Biochemist: The target is a bacterial SiaC family regulatory phosphoprotein domain-containing protein: MKSLHIEADDDTPKVYLDPDAGIFLLEGKSLPENAFDFYEPILKWVEAFFNSENTTQKTAVNFNLDYFNTASSKQIAKLLKIIENSPASETVTVKWHYDEEDTDMLKAGKRYGKLIKIHFEFIENPEED

The starting minibinder is: GPTLKRLKEIAEEVARTKDPYALNKLLNYFDDYVKSQIKKKGIVLYDDKGRPVEVKTIDELEDFLEYFLRMDDKESMPFLVKVVRAIK

In silico complex, binder last:
């Protein structure tokens, strides 16, 4: 299956969904002017990949977000629900990254962990100084 | 900056049209408006049962929106319109 690569922009995250490289990552800021349009190809990719035959091997999906707005929050929930409703629900680990002092980002990840029945790991990023 | 009058106008546009573009506009404006109120002294939002919820932090806003995240798109649009309509 073809990879999905979106380079980061001022208000949109880097997205690397690359099965051959073993990389599944959303990273940066998510403040798209139209979150539905930005996330649509991502949601379609995730649905196609995690529902395809022989894709139930153990996979880590990484979220390393600095910030995301309410519209993006809803799209992330939809993304996670797609995986939850797929054959991969038992074999995916969501790795939710947060900075040490960013208690809001950690709590956001914990909320998704309560909402979505997938295994979550919460990974503290090293301090930048 | 964002105003309650304009927020409510956008919510009414969503209710009439059920247009995804209008919904995205509502989500962005709601986020901007509520966060602007949090910076001042917070805001009171009303939940699905009409109960007042005081929101003074981003964390409290995220808590308030937890069940919005659980809804499908058909349910989330009228929910957000109802929330906005109730803001004083």

Structural biologist: All the structures and binding effects we discuss are computed predictions, not measurements.

Biochemist: The binder's Glu66 forms a salt bridge with target Lys114. Would glutamate 66 to leucine help or hurt?

Structural biologist: Hurt, badly, in the prediction. No reliable bound arrangement emerges, perhaps because leucine cannot pair with that positive charge. The starting design remains the current lead.

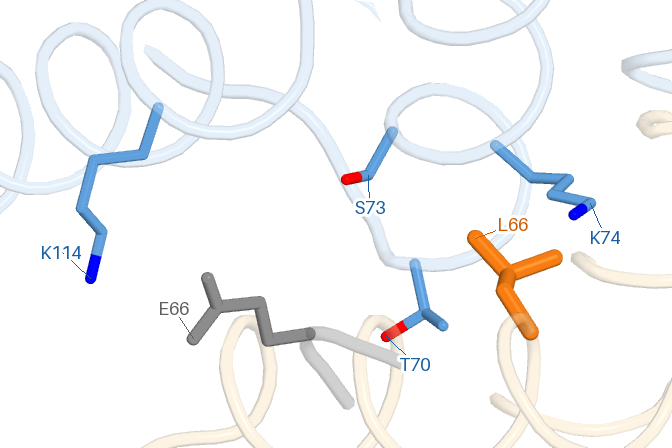
Glutamate 66 to leucine, overlaid on the earlier pose, with the old side chain gray, the new orange, and target residues including Lys114 blue. Dashes in these pictures mark polar contacts in a single prediction; the discussion ignores those that don't recur across predictions.

Biochemist: Binder Asp31 touches and hydrogen-bonds to target Thr70. Is binding lost with aspartate 31 to alanine?

Structural biologist: No, predicted binding improves greatly, making this the current lead. Alanine still touches Thr70, and nearby binder residues gain packing against target Asn69, Thr70 and Ala71. Burying a carboxylate probably costs more than its hydrogen bond repays.

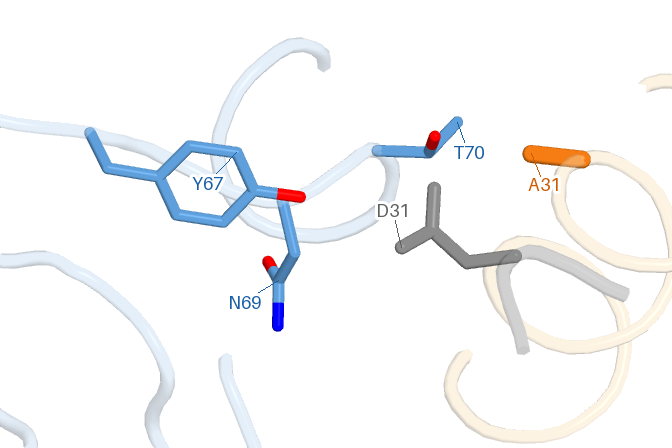
Aspartate 31 to alanine, beside target Tyr67, Asn69 and Thr70.

Biochemist: Does binding rise after tyrosine 21 to histidine plus lysine 35 to glycine? The tyrosine touches target Asn34 and hydrogen-bonds to Glu33; the lysine has no stable partner.

Structural biologist: No, it is predicted to fall steeply. Histidine hydrogen-bonds to target Asn34 and Asp37, but binder Ala31 and Leu65 lose target Thr70. Glycine may loosen the helix, though either mutation could be responsible.

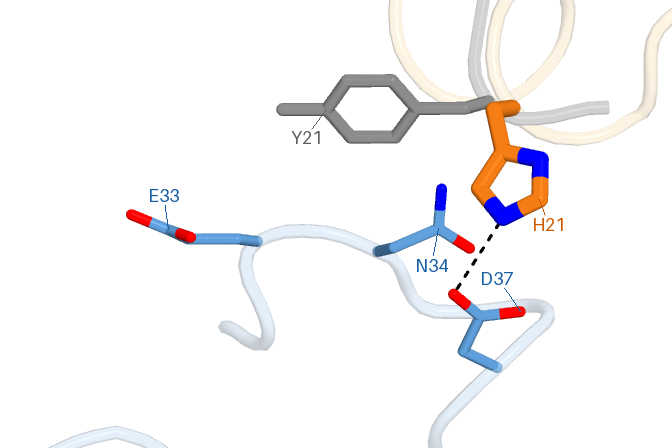
Tyrosine 21 to histidine, near target Glu33, Asn34 and Asp37.

Biochemist: Binder Pro20 rests on target Phe36, beside that same tyrosine. Is proline 20 to leucine with tyrosine 21 to arginine beneficial?

Structural biologist: No, the pair is inconsequential as modelled, and isn't kept. Leucine retains Phe36 and arginine forms a salt bridge with target Asp37, but binder Asn24 loses its hydrogen bonds to the target backbone. These changes may cancel.

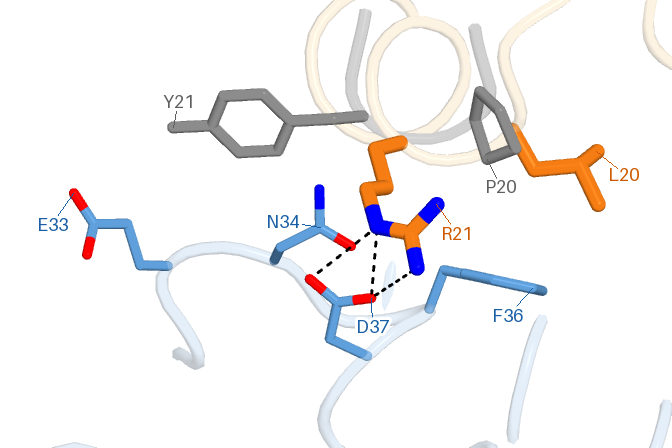
Proline 20 to leucine and tyrosine 21 to arginine, near target Phe36 and Asp37.

Biochemist: Does the binder attach better after asparagine 24 to aspartate and leucine 27 to methionine? The asparagine hydrogen-bonds to the target backbone at Glu33 and Ala35; the leucine touches target Thr70 and Ala71.

Structural biologist: Yes, it is predicted to attach better, and becomes the current lead. Aspartate bonds to the backbone of target Ala35 and Phe36, while methionine additionally reaches target Lys74. A carboxylate plausibly suits those backbone amides and methionine offers flexible reach, but their contributions aren't separated.

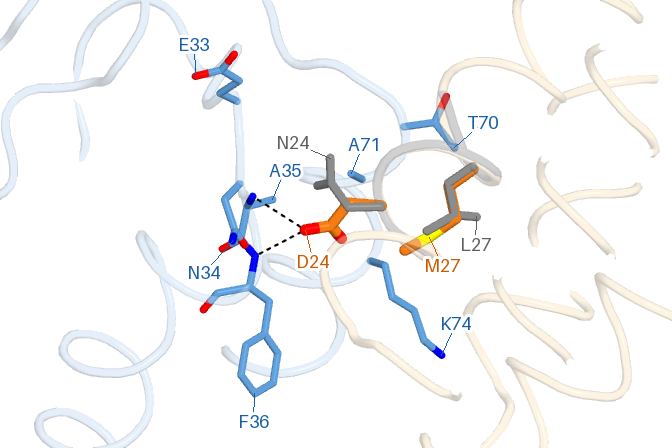
Asparagine 24 to aspartate and leucine 27 to methionine, with target Ala35, Phe36 and Lys74.

Biochemist: What would you expect from leucine 69 to glutamate with aspartate 73 to serine? The leucine lies against target Lys74 and Ala77; the aspartate pairs with target Lys78.

Structural biologist: Much weaker predicted binding, with no dependable pose. Giving up both hydrophobic packing and a salt bridge is the likely cause.

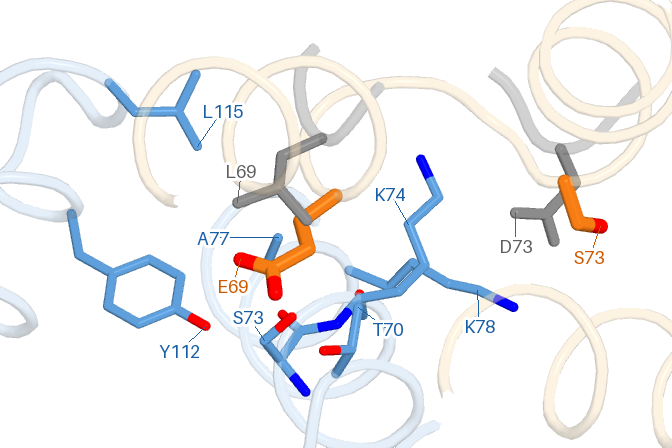
Leucine 69 to glutamate and aspartate 73 to serine, overlaid on the earlier pose near target Ala77 and Lys78.

Biochemist: Binder Asp24 holds the target backbone at Ala35 and Phe36. Would aspartate 24 to phenylalanine help or hurt?

Structural biologist: It is predicted to hurt severely, leaving the binder's placement uncertain. Phenylalanine has no polar group to replace those hydrogen bonds, which may explain it.

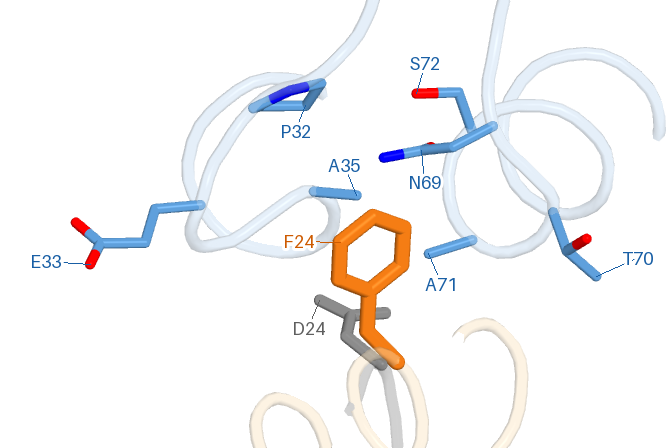
Aspartate 24 to phenylalanine, overlaid on the earlier pose near target Ala35 and Ala71.

Biochemist: Is binding lost with tyrosine 21 to serine and aspartate 63 to tryptophan? The tyrosine touches target Glu33 and Asn34; the aspartate pairs with target Arg111.

Structural biologist: Yes, computed binding declines sharply. Serine only grazes Asn34, and tryptophan finds no lasting contact. Binder Glu62 picks up a salt bridge to Arg111, apparently too little compensation.

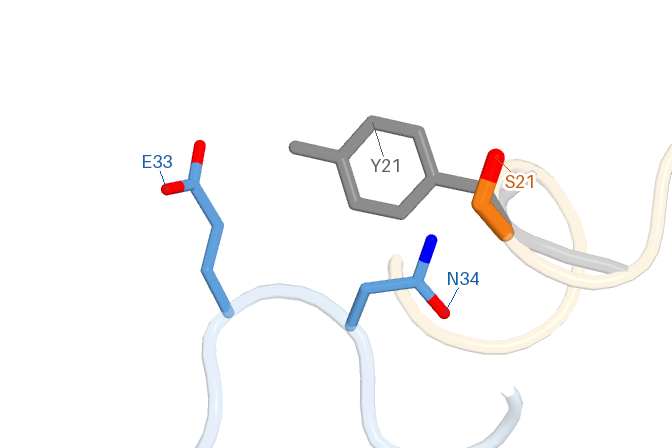
Tyrosine 21 to serine, beside target Glu33 and Asn34.

Biochemist: Binder Asn28 touches target Asn69 and hydrogen-bonds to the backbone of Thr70 and Ala71. Does binding rise after asparagine 28 to tyrosine?

Structural biologist: No, it falls a long way in the prediction. Tyrosine makes no persistent contact, and binder Leu65 loses target Thr70. The small amide seems to fit that backbone where a ring cannot.

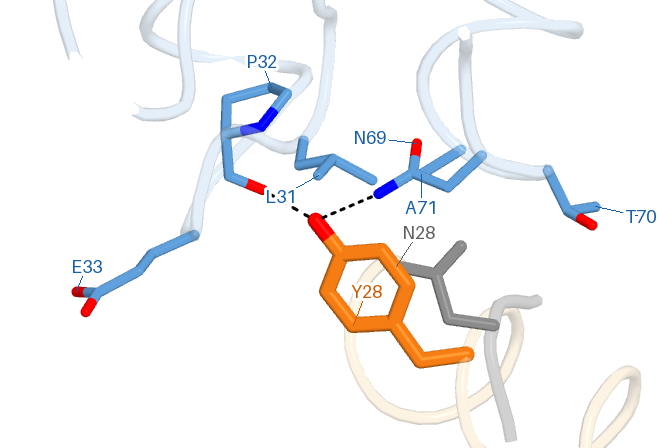
Asparagine 28 to tyrosine, near target Asn69, Thr70 and Ala71.

Biochemist: Is asparagine 28 to tyrosine beneficial alongside leucine 69 to methionine? That replaces both the backbone-binding amide and the leucine against target Lys74 and Ala77.

Structural biologist: No, the pair is modelled as highly detrimental, with no convincing complex. The tyrosine mutation could account for that alone, so methionine's effect is unclear.

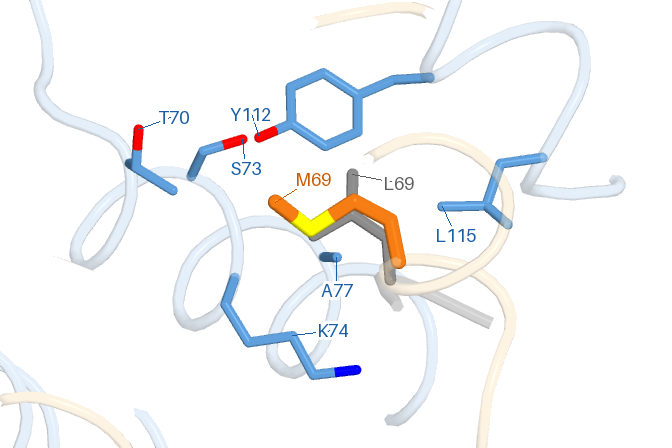
Leucine 69 to methionine, near target Lys74, Ala77 and Leu115.

Biochemist: Binder Asp73 forms a salt bridge with target Lys78. Does aspartate 73 to arginine make it attach better?

Structural biologist: No, it is expected to attach far less well. Arginine merely brushes target Phe36, and binder Met27 loses target Thr70. The target's lysines probably repel the new positive charge.

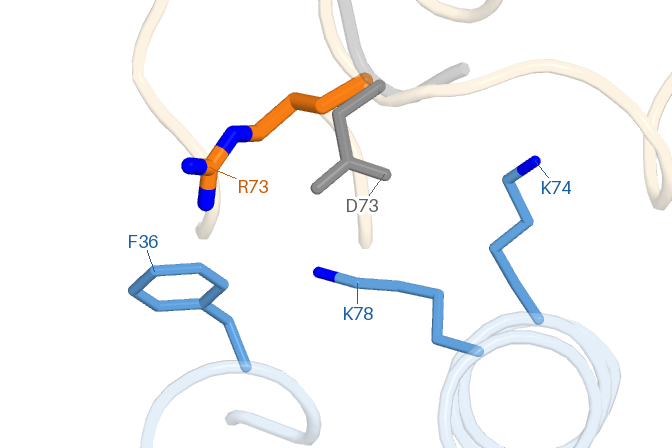
Aspartate 73 to arginine, with target Phe36, Lys74 and Lys78.

Biochemist: What should tyrosine 21 to leucine with leucine 69 to threonine do? On the target, the old residues contact Glu33 and Asn34, and Lys74 and Ala77, respectively.

Structural biologist: Weaken binding greatly, by the prediction. The new leucine touches only Asn34. Threonine keeps a backbone hydrogen bond to target Lys81 but loses the packing, perhaps being too short. Either change could contribute.

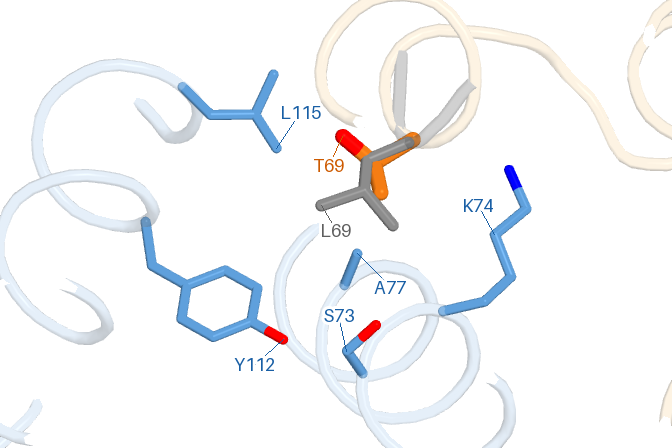
Leucine 69 to threonine, near target Lys74 and Ala77.

Biochemist: Would tyrosine 21 to methionine with aspartate 24 to arginine help or hurt? The old residues share the target stretch from Glu33 to Phe36.

Structural biologist: Hurt considerably, as computed, and no trustworthy pose results. Arginine cannot accept hydrogen bonds as aspartate does, a plausible cause, although methionine may share the blame.

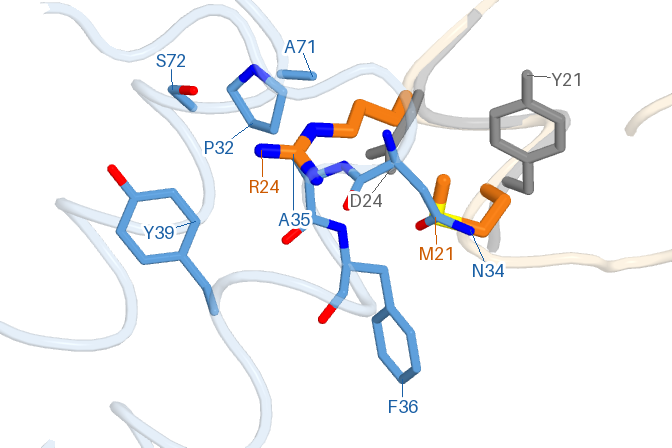
Tyrosine 21 to methionine and aspartate 24 to arginine, overlaid on the earlier pose near target Asn34, Ala35 and Phe36.

Biochemist: Is binding lost with proline 20 to phenylalanine and leucine 69 to aspartate? The proline meets target Phe36, the leucine target Lys74 and Ala77.

Structural biologist: Yes, predicted binding drops heavily. Phenylalanine retains Phe36; aspartate keeps Ala77 but loses Lys74, and binder Asp73 no longer nestles against target Lys78. A short, charged group probably replaces leucine poorly, though this variant doesn't isolate it.

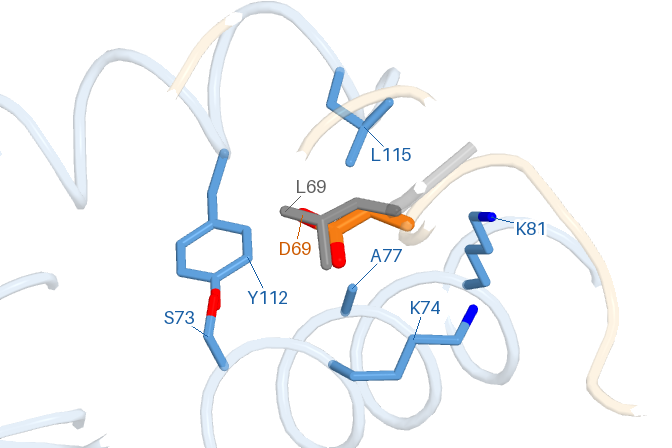
Leucine 69 to aspartate, near target Lys74, Ala77 and Lys81.

Biochemist: Does binding rise after tyrosine 21 to arginine with aspartate 24 to tyrosine? The old tyrosine touches target Glu33 and Asn34; the aspartate holds the target backbone at Ala35 and Phe36.

Structural biologist: Yes, predicted binding rises, and this becomes the current lead. Arginine pairs with target Asp37. The new tyrosine lies against target Phe36, Ala71 and Lys74, and hydrogen-bonds to Gln75 and Lys78. Its hydroxyl may supply what phenylalanine lacks, but the credit belongs to the pair.

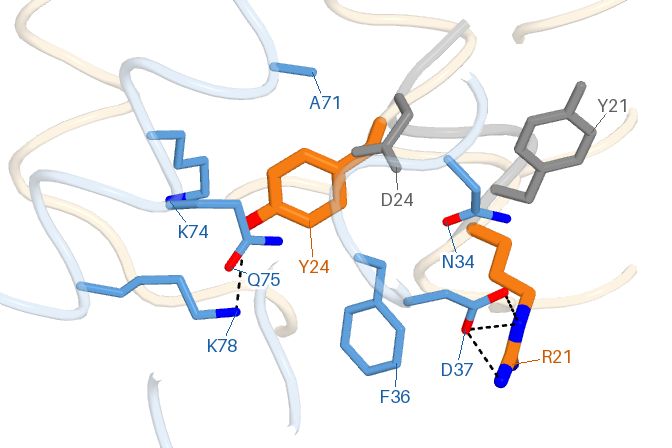
Tyrosine 21 to arginine and aspartate 24 to tyrosine, with target Phe36, Asp37, Gln75 and Lys78.

Biochemist: Binder Met71, in a loop, hydrogen-bonds through its backbone to target Lys74. Is methionine 71 to glutamine beneficial?

Structural biologist: No, it is predicted to be very detrimental. That bond survives, yet some contacts with target Gln75 and Arg111 disappear elsewhere. The local contacts don't explain why.

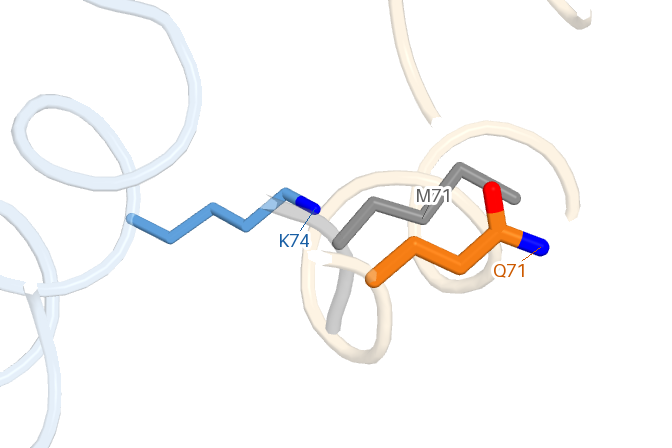
Methionine 71 to glutamine beside target Lys74, with the old binder overlaid on the new pose.

Biochemist: What would you expect from arginine 21 to asparagine with glutamate 62 to glutamine? The arginine pairs with target Asp37; the glutamate leans on target Arg111.

Structural biologist: Essentially no change in predicted binding, so the current lead stands. Asparagine hydrogen-bonds to Asp37 and glutamine still touches Arg111, suggesting that neither binder charge is essential.

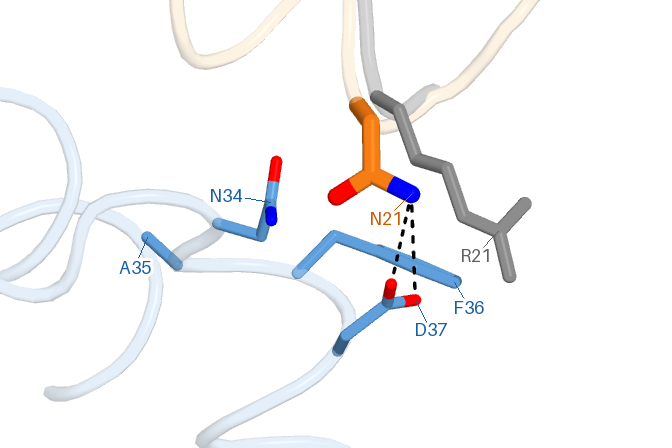
Arginine 21 to asparagine, near target Asn34 and Asp37.

Biochemist: Which design is best overall?

Structural biologist: The one carrying Arg21, Tyr24, Met27 and Ala31, predicted to bind far better than the start: GPTLKRLKEIAEEVARTKDPRALYKLMNYFADYVKSQIKKKGIVLYDDKGRPVEVKTIDELEDFLEYFLRMDDKESMPFLVKVVRAIK

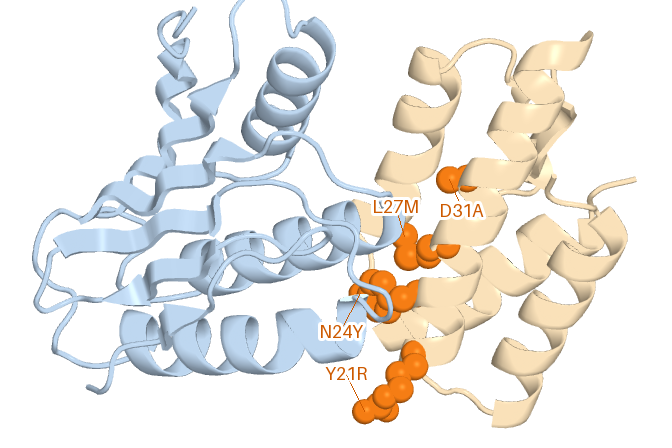
The final complex, with the target pale blue, the binder pale orange and side chains that differ from the start as orange spheres.

Biochemist: What does this target want from a binder?

Structural biologist: On the binder's second helix, the predictions favor small, uncharged Ala31 against target Thr70, and Asn28 bonding to the adjacent target backbone. Position 24 does best with tyrosine's packing and hydrogen bonding, in company with Arg21 and flexible Met27. Position 21 also tolerates a neutral polar partner for target Asp37.

Further along, they favor the binder's hydrophobic Leu69 against target Lys74 and Ala77, methionine at loop position 71, and acidic residues at binder positions 63, 66 and 73, facing target Arg111 and Lys78.

In the binder, they argue against a positive charge at 73, leucine at 66, tyrosine at 28 and phenylalanine at 24. Polar replacements at 69 and tryptophan at 63 also look unfavorable, though that evidence comes only from paired mutations.